A 65-residue minibinder on an antitoxin's toxin-binding domain, one trial at a time

The target was an antitoxin Xre/MbcA/ParS-like toxin-binding domain-containing protein from Asticcacaulis sp. AC466, and the sequence used may be only one domain of it. Every structure here was computed, and changes in binding were judged by a structure prediction model's score of the interface, never at the bench.

Target sequence: MEDLLWPIASHDNLSDEDRAWLNRLPVGQEIVWRDQVLSAPLSKELRALNLCDVEAVNDLPLKDRVKLIRSGMSATDLIALVKRLSPTDVDLTLLHALDLCPSDVVQKAREGKMLDARETEQALGLARLIGTIARQLKVVNPLPNFDAWKWTRTWLVTWHPALDVAPKDYLHNQTGQAVLEGLLTEAFIVP

Starting binder sequence: MNVFAYLYFLFIEFLDENKIENKSEISKRFWELIDKASKKMSPEEILEKFKKAFKNKKFLKLLKQ

Structure prediction before any mutation:
């Protein structure tokens, strides 16, 4: 049997009601939700940031990243990111790898609430990692069929000797994500 | 450019293209082979050898041993 995508903890699995709500959520229409949900005092550029535009997240100046973390991003934006990265993960178990609770995130989305600072930082960090993969691999290996999202999905669950675990086991905090960023950056930097 | 980093990228694609179930076990075997090859081959020779191997169905059987 193939490795479970995100087998961290079963206690925080989504209820049937939460899963039903997720299935009713419009797919591919995240921008519509942002204008209706966000009332934060962010700049127009930061309010328009699409978390799934991972290269834009990767390009984000550090001071703007701080502003987003302090203000929070919508819980719906994180759900969209996770569903895009792991579309067969109906229980959003990838959130466990980020040290986040799926039911809490879904509840916030249902209530139109923002993620807190830690949740936002974890979401931005994941998007940034995908953006690093997308950017660096275009330069090194410009294959016409390259899919950074699919590659990242496989990479996250595949044991690496430098880590002695799969990369997903480093996603739970910012230090771990920095290790992963370093691993990816070393791979693609010309000496 | 880091040849082993590029080879790692190709290896992840290989896992995905072949829908490998035991990715971590296969990865451990792959890195064992890389370690052995690095003792007698240059990084460029290793890259070319493994690019050919990824296209060979017998290579997957070797990795599963």
């Amino acid at each position: 049997m193939e490795d479970l995508l995100w087998p961290i903890a079963s206690h925080d699995n989504l209820s049937d009601e939460d899963r039903a709500w997720l299935n009713r959520l419009p797919v591919g229409q995240e921008i519509v939700w942002r204008d209706q949900v966000l009332s934060a005092p962010l700049s127009k550029e930061l309010r328009a940031l699409n978390l799934c535009d991972v290269e834009a997240v990767n390009d984000l100046p550090l001071k703007d990243r701080v502003k987003l973390i302090r203000s929070g991003m919508s819980a719906t934006d994180l759900i969209a990111l996770v569903k895009r990265l792991s579309p067969t993960d109906v229980d959003l178990t990838l959130l466990h790898a980020l040290d986040l609770c799926p039911s809490d995130v879904v509840q916030k989305a249902r209530e139109g609430k923002m993620l807190d600072a830690r949740e936002t930082e974890q979401a931005l960090g994941l998007a940034r990692l995908i953006g690093t993969i997308a950017r660096q691999l275009k330069v090194v290996n410009p294959l016409p069929n390259f899919d950074a999202w699919k590659w990242t999905r496989t990479w996250l669950v595949t044991w690496h000797p430098a880590l002695d675990v799969a990369p997903k086991d480093y996603l739970h905090n910012q230090t771990g994500q920095a290790v992963l960023e370093g691993l990816l950056t070393e791979a693609f930097i010309v000496p | 450019m880091n040849v082993f980093a590029y080879l790692y990228f190709l290896f992840i694609e290989f896992l995905d293209e072949n829908k490998i179930e035991n990715k971590s076990e296969i990865s451990k075997r792959f890195w064992e082979l890389i370690d052995k090859a690095s003792k007698k081959m240059s990084p460029e020779e290793i890259l070319e050898k493994f690019k050919k191997a990824f296209k060979n169905k017998k290579f997957l059987k070797l990795l599963k041993q």

In the starting model, the binder laid two helices on the target. From the first helix, binder Phe9 packed against target Leu137 and Trp151, Ile12 sat among target Trp151, Thr154, Trp155 and Thr158, and Tyr8 reached target Trp155 and His160. Asp16, near the end of that helix, paired with target Lys150 and Thr154. From the second helix, Ser24 and Ser27 hydrogen-bonded to the backbone of target Trp159, while Lys28 and Trp31 lay against the same residue. Each trial below changed the best design so far, called the template, which was replaced only when a variant was predicted to bind better.

Trial 1 tested p.Asn2Val, in the loop before the first helix. The binder's Asn2 made only light contact with target Glu186, Ala187 and Pro191. The p.Asn2Val variant was predicted to leave the binder about as able to bind the target, so the template stayed. Val2 lightly touched target Val140 instead. One weak set of contacts had replaced another, which probably explains the small effect.

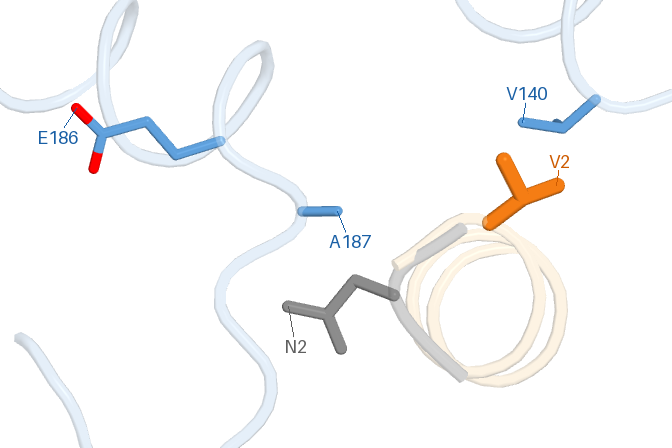
Close-up of p.Asn2Val near target Val140, Glu186 and Ala187, with the old side chain in gray, the new one in orange and the target's residues in blue. Each close-up shows one of several predicted models, with close polar atoms joined by dashes; only those that persist from model to model count as bonds in the text.

Trial 2 combined p.Glu13Asn, in the first helix, with p.Ser27Gly, in the second. Binder Glu13 lightly touched target Leu143, Phe146 and Trp151, and Ser27 hydrogen-bonded to the backbone of target Trp159. Relative to the template, the pair was predicted to weaken the association with the target greatly, and it was not kept. Asn13 still had light contacts, now including target Asn141, but Gly27 only grazed Trp159. Glycine has no side chain to make the lost hydrogen bond, which may have contributed, though the pair leaves the blame unassigned.

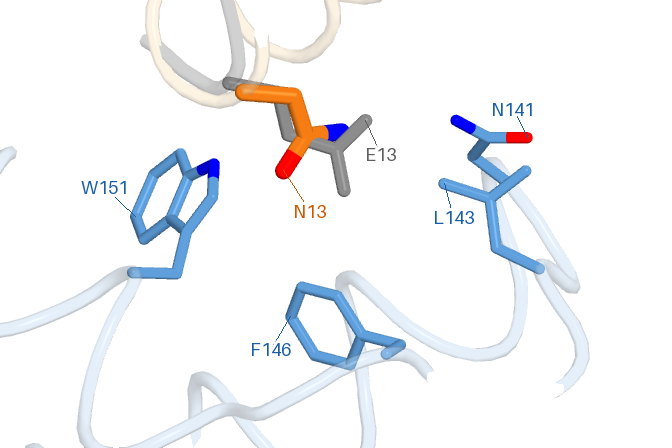
Close-up of p.Glu13Asn near target Asn141, Leu143, Phe146 and Trp151.

Trial 3 paired p.Phe9Ala with p.Leu15Phe, both in the first helix. Binder Phe9 packed on target Leu137 and Trp151, and its backbone hydrogen-bonded to Trp151; Leu15 packed on target Thr158. With both mutations made, the binder was expected to bind the target far worse, and the template was unchanged. The model no longer placed either new residue reliably. Alanine is much smaller than phenylalanine and would fill less of the greasy space by Leu137 and Trp151, a likely part of the loss, but Phe15 may have contributed too.

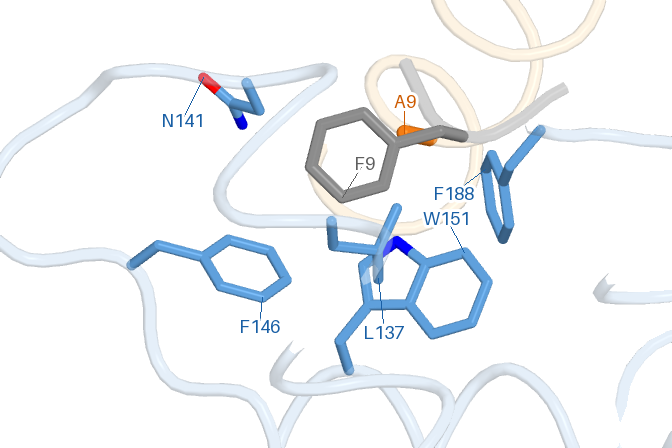
Close-up of p.Phe9Ala near target Leu137, Asn141, Phe146, Trp151 and Phe188.

Trial 4 made p.Lys23Glu and p.Lys28Glu, both in the second helix. Binder Lys23 lay against target Thr154, Val157 and Thr158, and Lys28 against target Trp159. Within the binder, this double change was predicted to decrease affinity for the target by a large margin, so it was dropped. Neither glutamate could be placed with confidence. A likely reason is that glutamate is shorter than lysine and carries the opposite charge, making it a poor substitute for side chains that had covered these residues.

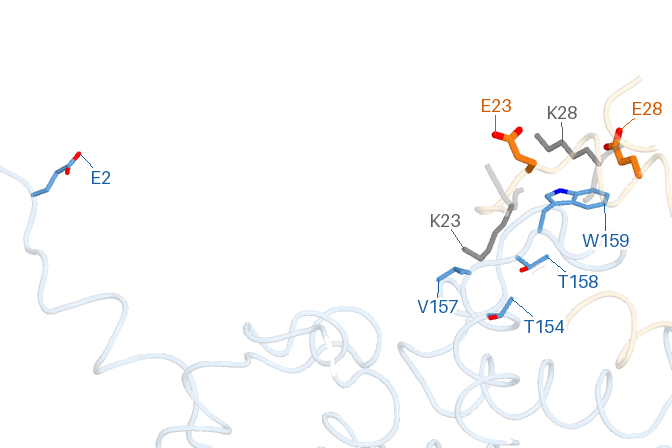
Close-up of p.Lys23Glu and p.Lys28Glu near target Glu2, Thr154, Val157, Thr158 and Trp159.

Trial 5 joined p.Ile20Lys, in the loop between the helices, to p.Ser27Leu. Binder Ile20 had no steady contact with the target, while Ser27 held its hydrogen bond to the backbone of target Trp159. The sequence containing both mutations was predicted to bind the target with about the same tightness, and the template stood. Lys20 still made no steady contact. Leu27 gave up the hydrogen bond but packed on target Thr158 and Trp159, and this greasy contact may have offset the loss. Elsewhere, Asp16 lost its salt bridge with target Lys150, while Tyr8 gained a hydrogen bond to the backbone of Trp159.

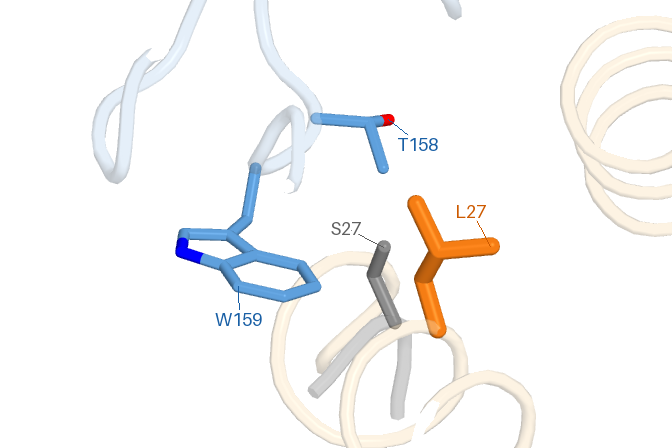
Close-up of p.Ser27Leu near target Thr158 and Trp159.

Trial 6 tested p.Tyr6Asp alone. Binder Tyr6, in the first helix, packed on target Val140 and Asn141. Binding was evaluated for p.Tyr6Asp, which was predicted to hurt it, and the template remained in place. Asp6 made only slight contact with Val140. The likely reason is simple: a small, charged side chain is a poor partner for a valine that an aromatic ring had covered.

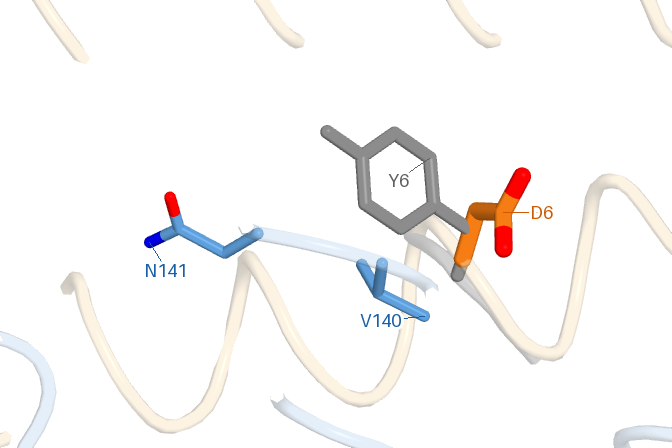
Close-up of p.Tyr6Asp near target Val140 and Asn141.

Trial 7 brought together p.Ala5Gly, p.Tyr8Val and p.Phe11Lys, all in the first helix. Binder Ala5 packed on target Ala187; Tyr8 packed on target Trp155 and His160 and hydrogen-bonded to Trp155; Phe11 had no steady contact. The triple variant was predicted to leave the binder less able to bind the target, and it was set aside. All three new residues made only light contacts: Gly5 with Phe188, Val8 with Trp151 and Trp155, and Lys11 with Trp159. Valine is smaller than tyrosine and its side chain cannot hydrogen-bond, so position 8 is a plausible source of the loss, but the trial does not isolate it.

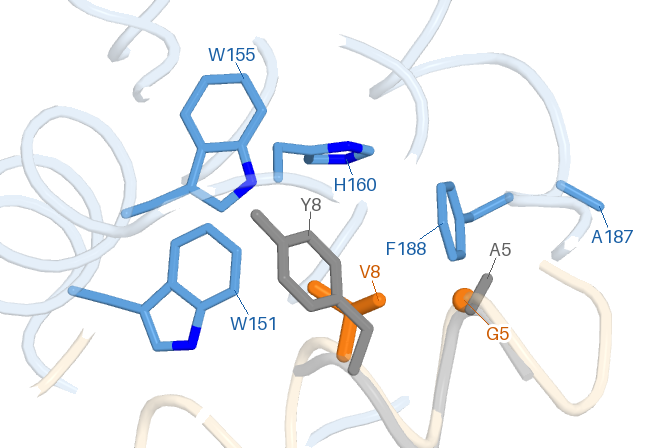
Close-up of p.Ala5Gly and p.Tyr8Val near target Trp151, Trp155, His160, Ala187 and Phe188.

Trial 8 returned to position 8 with a single mutation, p.Tyr8Gln. Binder Tyr8 still packed on target Trp155 and His160 and hydrogen-bonded to Trp155. Relative to the template, p.Tyr8Gln was predicted to strengthen the association with the target greatly, and it became the new template. Gln8 kept the packing on both residues but not the hydrogen bond. Nearby, binder Ala5 now packed on target Glu186, Phe9 reached Leu184, and the backbones of binder Met1 and target Ile189 hydrogen-bonded; the salt bridge from Asp16 to Lys150 was lost. The polar glutamine may suit this site, but the contacts do not fully explain so large a gain.

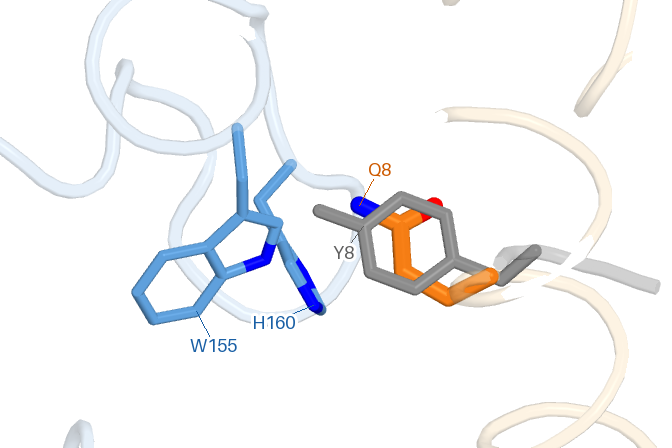
Close-up of p.Tyr8Gln near target Trp155 and His160.

Trial 9 placed p.Ala5Asp on the new template, where binder Ala5 packed on target Glu186 and Ala187. With p.Ala5Asp made, the binder was expected to bind the target about equally well, so the template did not change. Asp5 kept Ala187 but lost Glu186, perhaps because two acidic side chains repel. Phe9 also lost Leu184, Gln8 lost His160, and Met1 exchanged its backbone hydrogen bond for packing on target Val140. The contacts do not show why the net effect was so small.

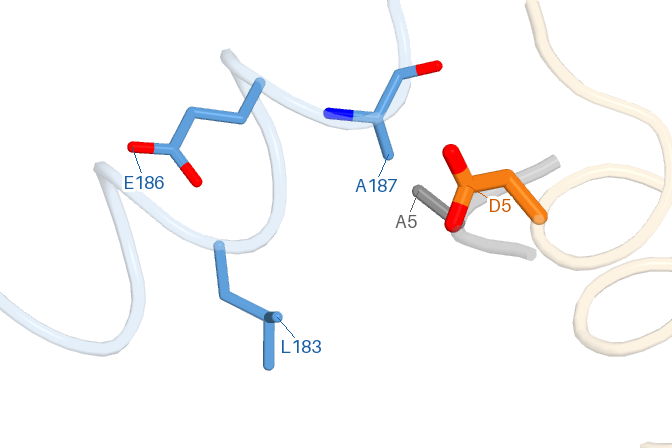
Close-up of p.Ala5Asp near target Leu183, Glu186 and Ala187.

Trial 10 tested p.Glu13Pro, in the first helix. Binder Glu13 touched target Trp151 only lightly. Within the binder, this change was predicted to leave affinity for the target about the same, and the template was retained. Pro13 packed on Trp151, while Ala5, Gln8 and Phe9 lost their contacts with target Glu186, His160 and Leu184 respectively. The new nonpolar contact may have balanced those losses. Proline often disturbs helices, so its apparent harmlessness deserves caution.

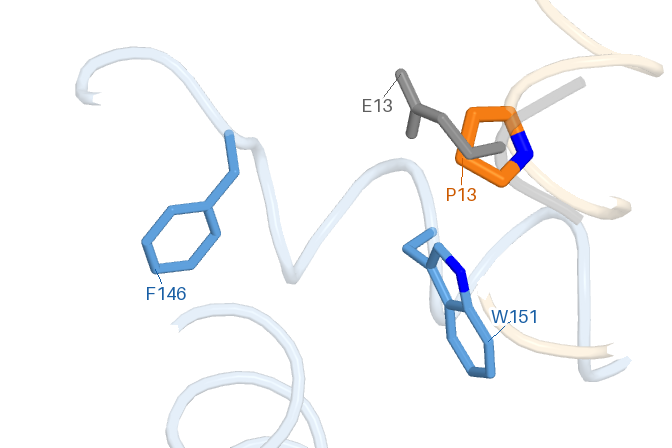
Close-up of p.Glu13Pro near target Phe146 and Trp151.

Trial 11 tested p.Phe9Asp alone. In this template, binder Phe9 packed on target Gln136, Leu137, Val140, Trp151, Leu184, Ala187 and Phe188, and its backbone hydrogen-bonded to Trp151. The sequence containing p.Phe9Asp was predicted to bind the target much more loosely, and the template was kept. The model could not settle Asp9 against the target. A charged, smaller side chain in place of a ring with so many nonpolar neighbors is the likely cause.

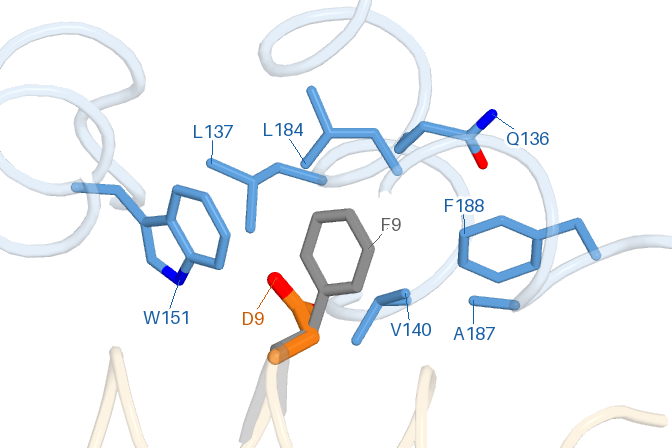
Close-up of p.Phe9Asp, laid onto the earlier design's pose, near target Gln136, Leu137, Val140, Trp151, Leu184, Ala187 and Phe188.

Trial 12 combined p.Tyr6Arg with p.Ser27Asp. Binder Tyr6 packed on target Val140, and Ser27 hydrogen-bonded to the backbone of target Trp159. Binding was evaluated for the pair, which was predicted to hurt it badly, and the template was not replaced. Neither new residue had a dependable position. Each mutation introduced a charge where a neutral side chain had made contact, which may be why the pair failed, but their shares cannot be separated.

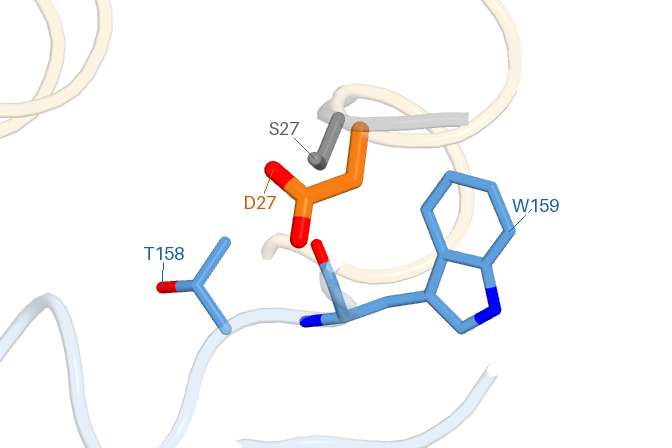
Close-up of p.Ser27Asp, laid onto the earlier design's pose, near target Thr158 and Trp159.

Trial 13 made p.Met1Trp, p.Ile12Gln and p.Asp16Gln together. The backbone of binder Met1 hydrogen-bonded to that of target Ile189. Ile12 packed on target Trp151, Thr154, Trp155 and Thr158, and Asp16 packed on target Lys150 and Thr154, with a hydrogen bond to Thr154. The triple variant was predicted to leave the binder far less able to bind the target, so the template stayed. None of the three new residues could be placed confidently. Polar Gln12 would probably suit the space between two tryptophans less well than isoleucine, though the other two mutations may also have done harm.

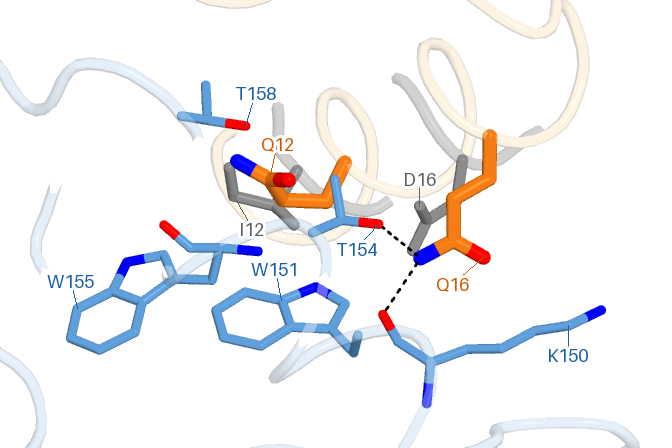
Close-up of p.Ile12Gln and p.Asp16Gln near target Lys150, Trp151, Thr154, Trp155 and Thr158.

Trial 14 combined p.Asn2Arg, p.Asp16Asn and p.Lys23Val. Binder Asn2 packed on target Glu186; Asp16 packed on target Lys150 and Thr154 and hydrogen-bonded to Thr154; Lys23 packed on target Thr154 and Thr158. Relative to the template, the trio was predicted to strengthen the association with the target, and it became the new template. Arg2 made only light contact with Thr185 and Ala187, Asn16 kept all of Asp16's contacts, and Val23 packed on Val157 and Thr158. Gln8 gained hydrogen bonds to Trp155 and His160, and Phe4 packed on Val190, while Ala5 lost its contacts. Nonpolar Val23 against Val157 may have helped, but no single mutation can claim the gain.

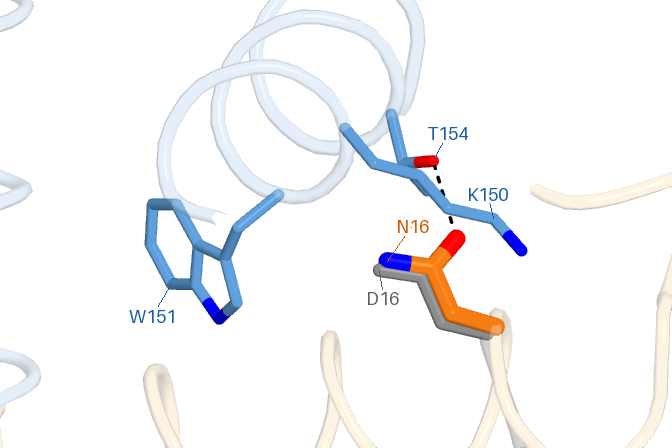
Close-up of p.Asp16Asn near target Lys150, Trp151 and Thr154.

Trial 15 tested p.Glu13Ile. In this template, binder Glu13 packed on target Trp151. With p.Glu13Ile made, the binder was expected to bind the target about equally well, and the template carried on unchanged. Ile13 packed on target Phe146 instead of Trp151. One contact with an aromatic residue had been traded for another, a reasonable explanation for the flat result.

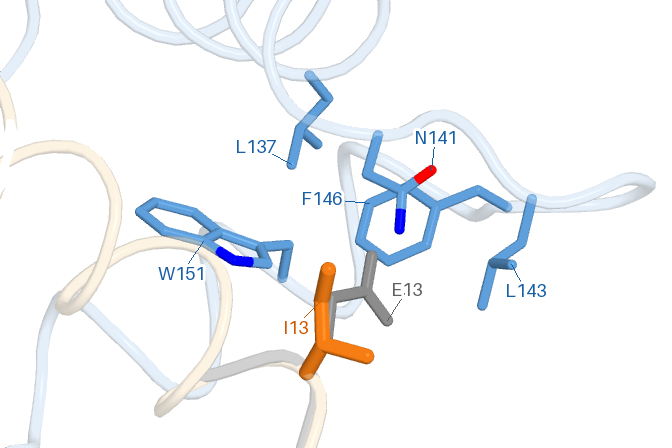
Close-up of p.Glu13Ile near target Leu137, Asn141, Leu143, Phe146 and Trp151.

Trial 16 joined p.Arg2Ser to p.Asp35Ala, in the second helix. Binder Arg2 lightly touched target Thr185 and Ala187, and Asp35 lightly touched target Val190 and Pro191. Within the binder, this double change was predicted to increase affinity for the target, and it became the new template. Ser2 packed on Ala187, Ala35 kept the same light contacts as Asp35, and Gln8 gained packing on target Phe188. The smaller Ser2 may fit better beside Ala187, but the pair was not separated.

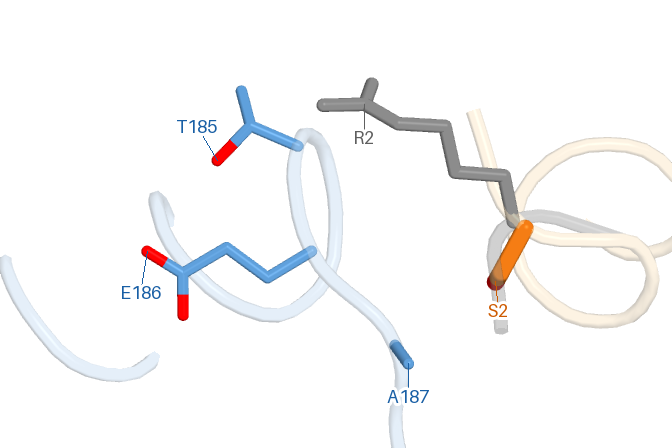
Close-up of p.Arg2Ser near target Thr185, Glu186 and Ala187.

The variant from trial 16 was the best overall, and it was predicted to bind far better than the starting design. It differed from the start by p.Asn2Ser, p.Tyr8Gln, p.Asp16Asn, p.Lys23Val and p.Asp35Ala.

Final binder sequence: MSVFAYLQFLFIEFLNENKIENVSEISKRFWELIAKASKKMSPEEILEKFKKAFKNKKFLKLLKQ

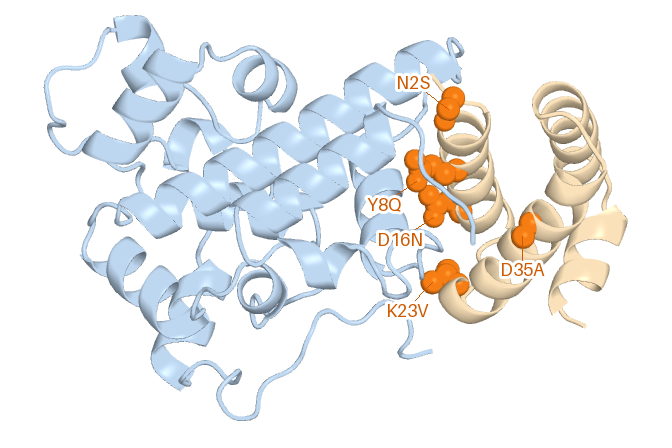
The whole final complex, with the target in pale blue, the binder in pale orange and the side chains that differ from the start shown as orange spheres.

For this target, the predictions favor a first helix with a nonpolar face. Phenylalanine at binder position 9 is the clearest case: it packs among target Leu137, Val140, Trp151 and Leu184, aspartate alone was very costly there, and alanine appeared in a failed pair. Position 6 favors an aromatic residue over target Val140, since aspartate alone did harm and arginine was in a failed pair. Isoleucine at position 12 fits between target Trp151 and Trp155; glutamine there was tried only within a failed trio.

Polar side chains are favored at particular places. Glutamine at position 8 gave the largest single gain, and in the final model it hydrogen-bonds to target Trp155 and His160. At position 16, asparagine or aspartate can reach target Thr154, whereas the longer glutamine was seen only in the failed trio.

On the second helix, position 23 seems to want a side chain that can cover target Val157 and Thr158. Valine was there in a winning trio and glutamate in a failed pair, so this lesson is tentative. Serine at position 27 is a sound default for its hydrogen bond to the backbone of target Trp159. Leucine was tolerated alongside another mutation, while glycine and aspartate appeared only in failed pairs. Ser24 and Trp31 also engage Trp159 in the final model, but they were never varied, so their importance is inferred from contacts alone.

Other positions look more forgiving. Position 13 accepted proline and isoleucine with little predicted change, position 5 accepted aspartate, and position 2 accepted valine, with serine present in the best design. The main thing to avoid is a charged side chain where the binder covers the target's nonpolar residues, above all at position 9.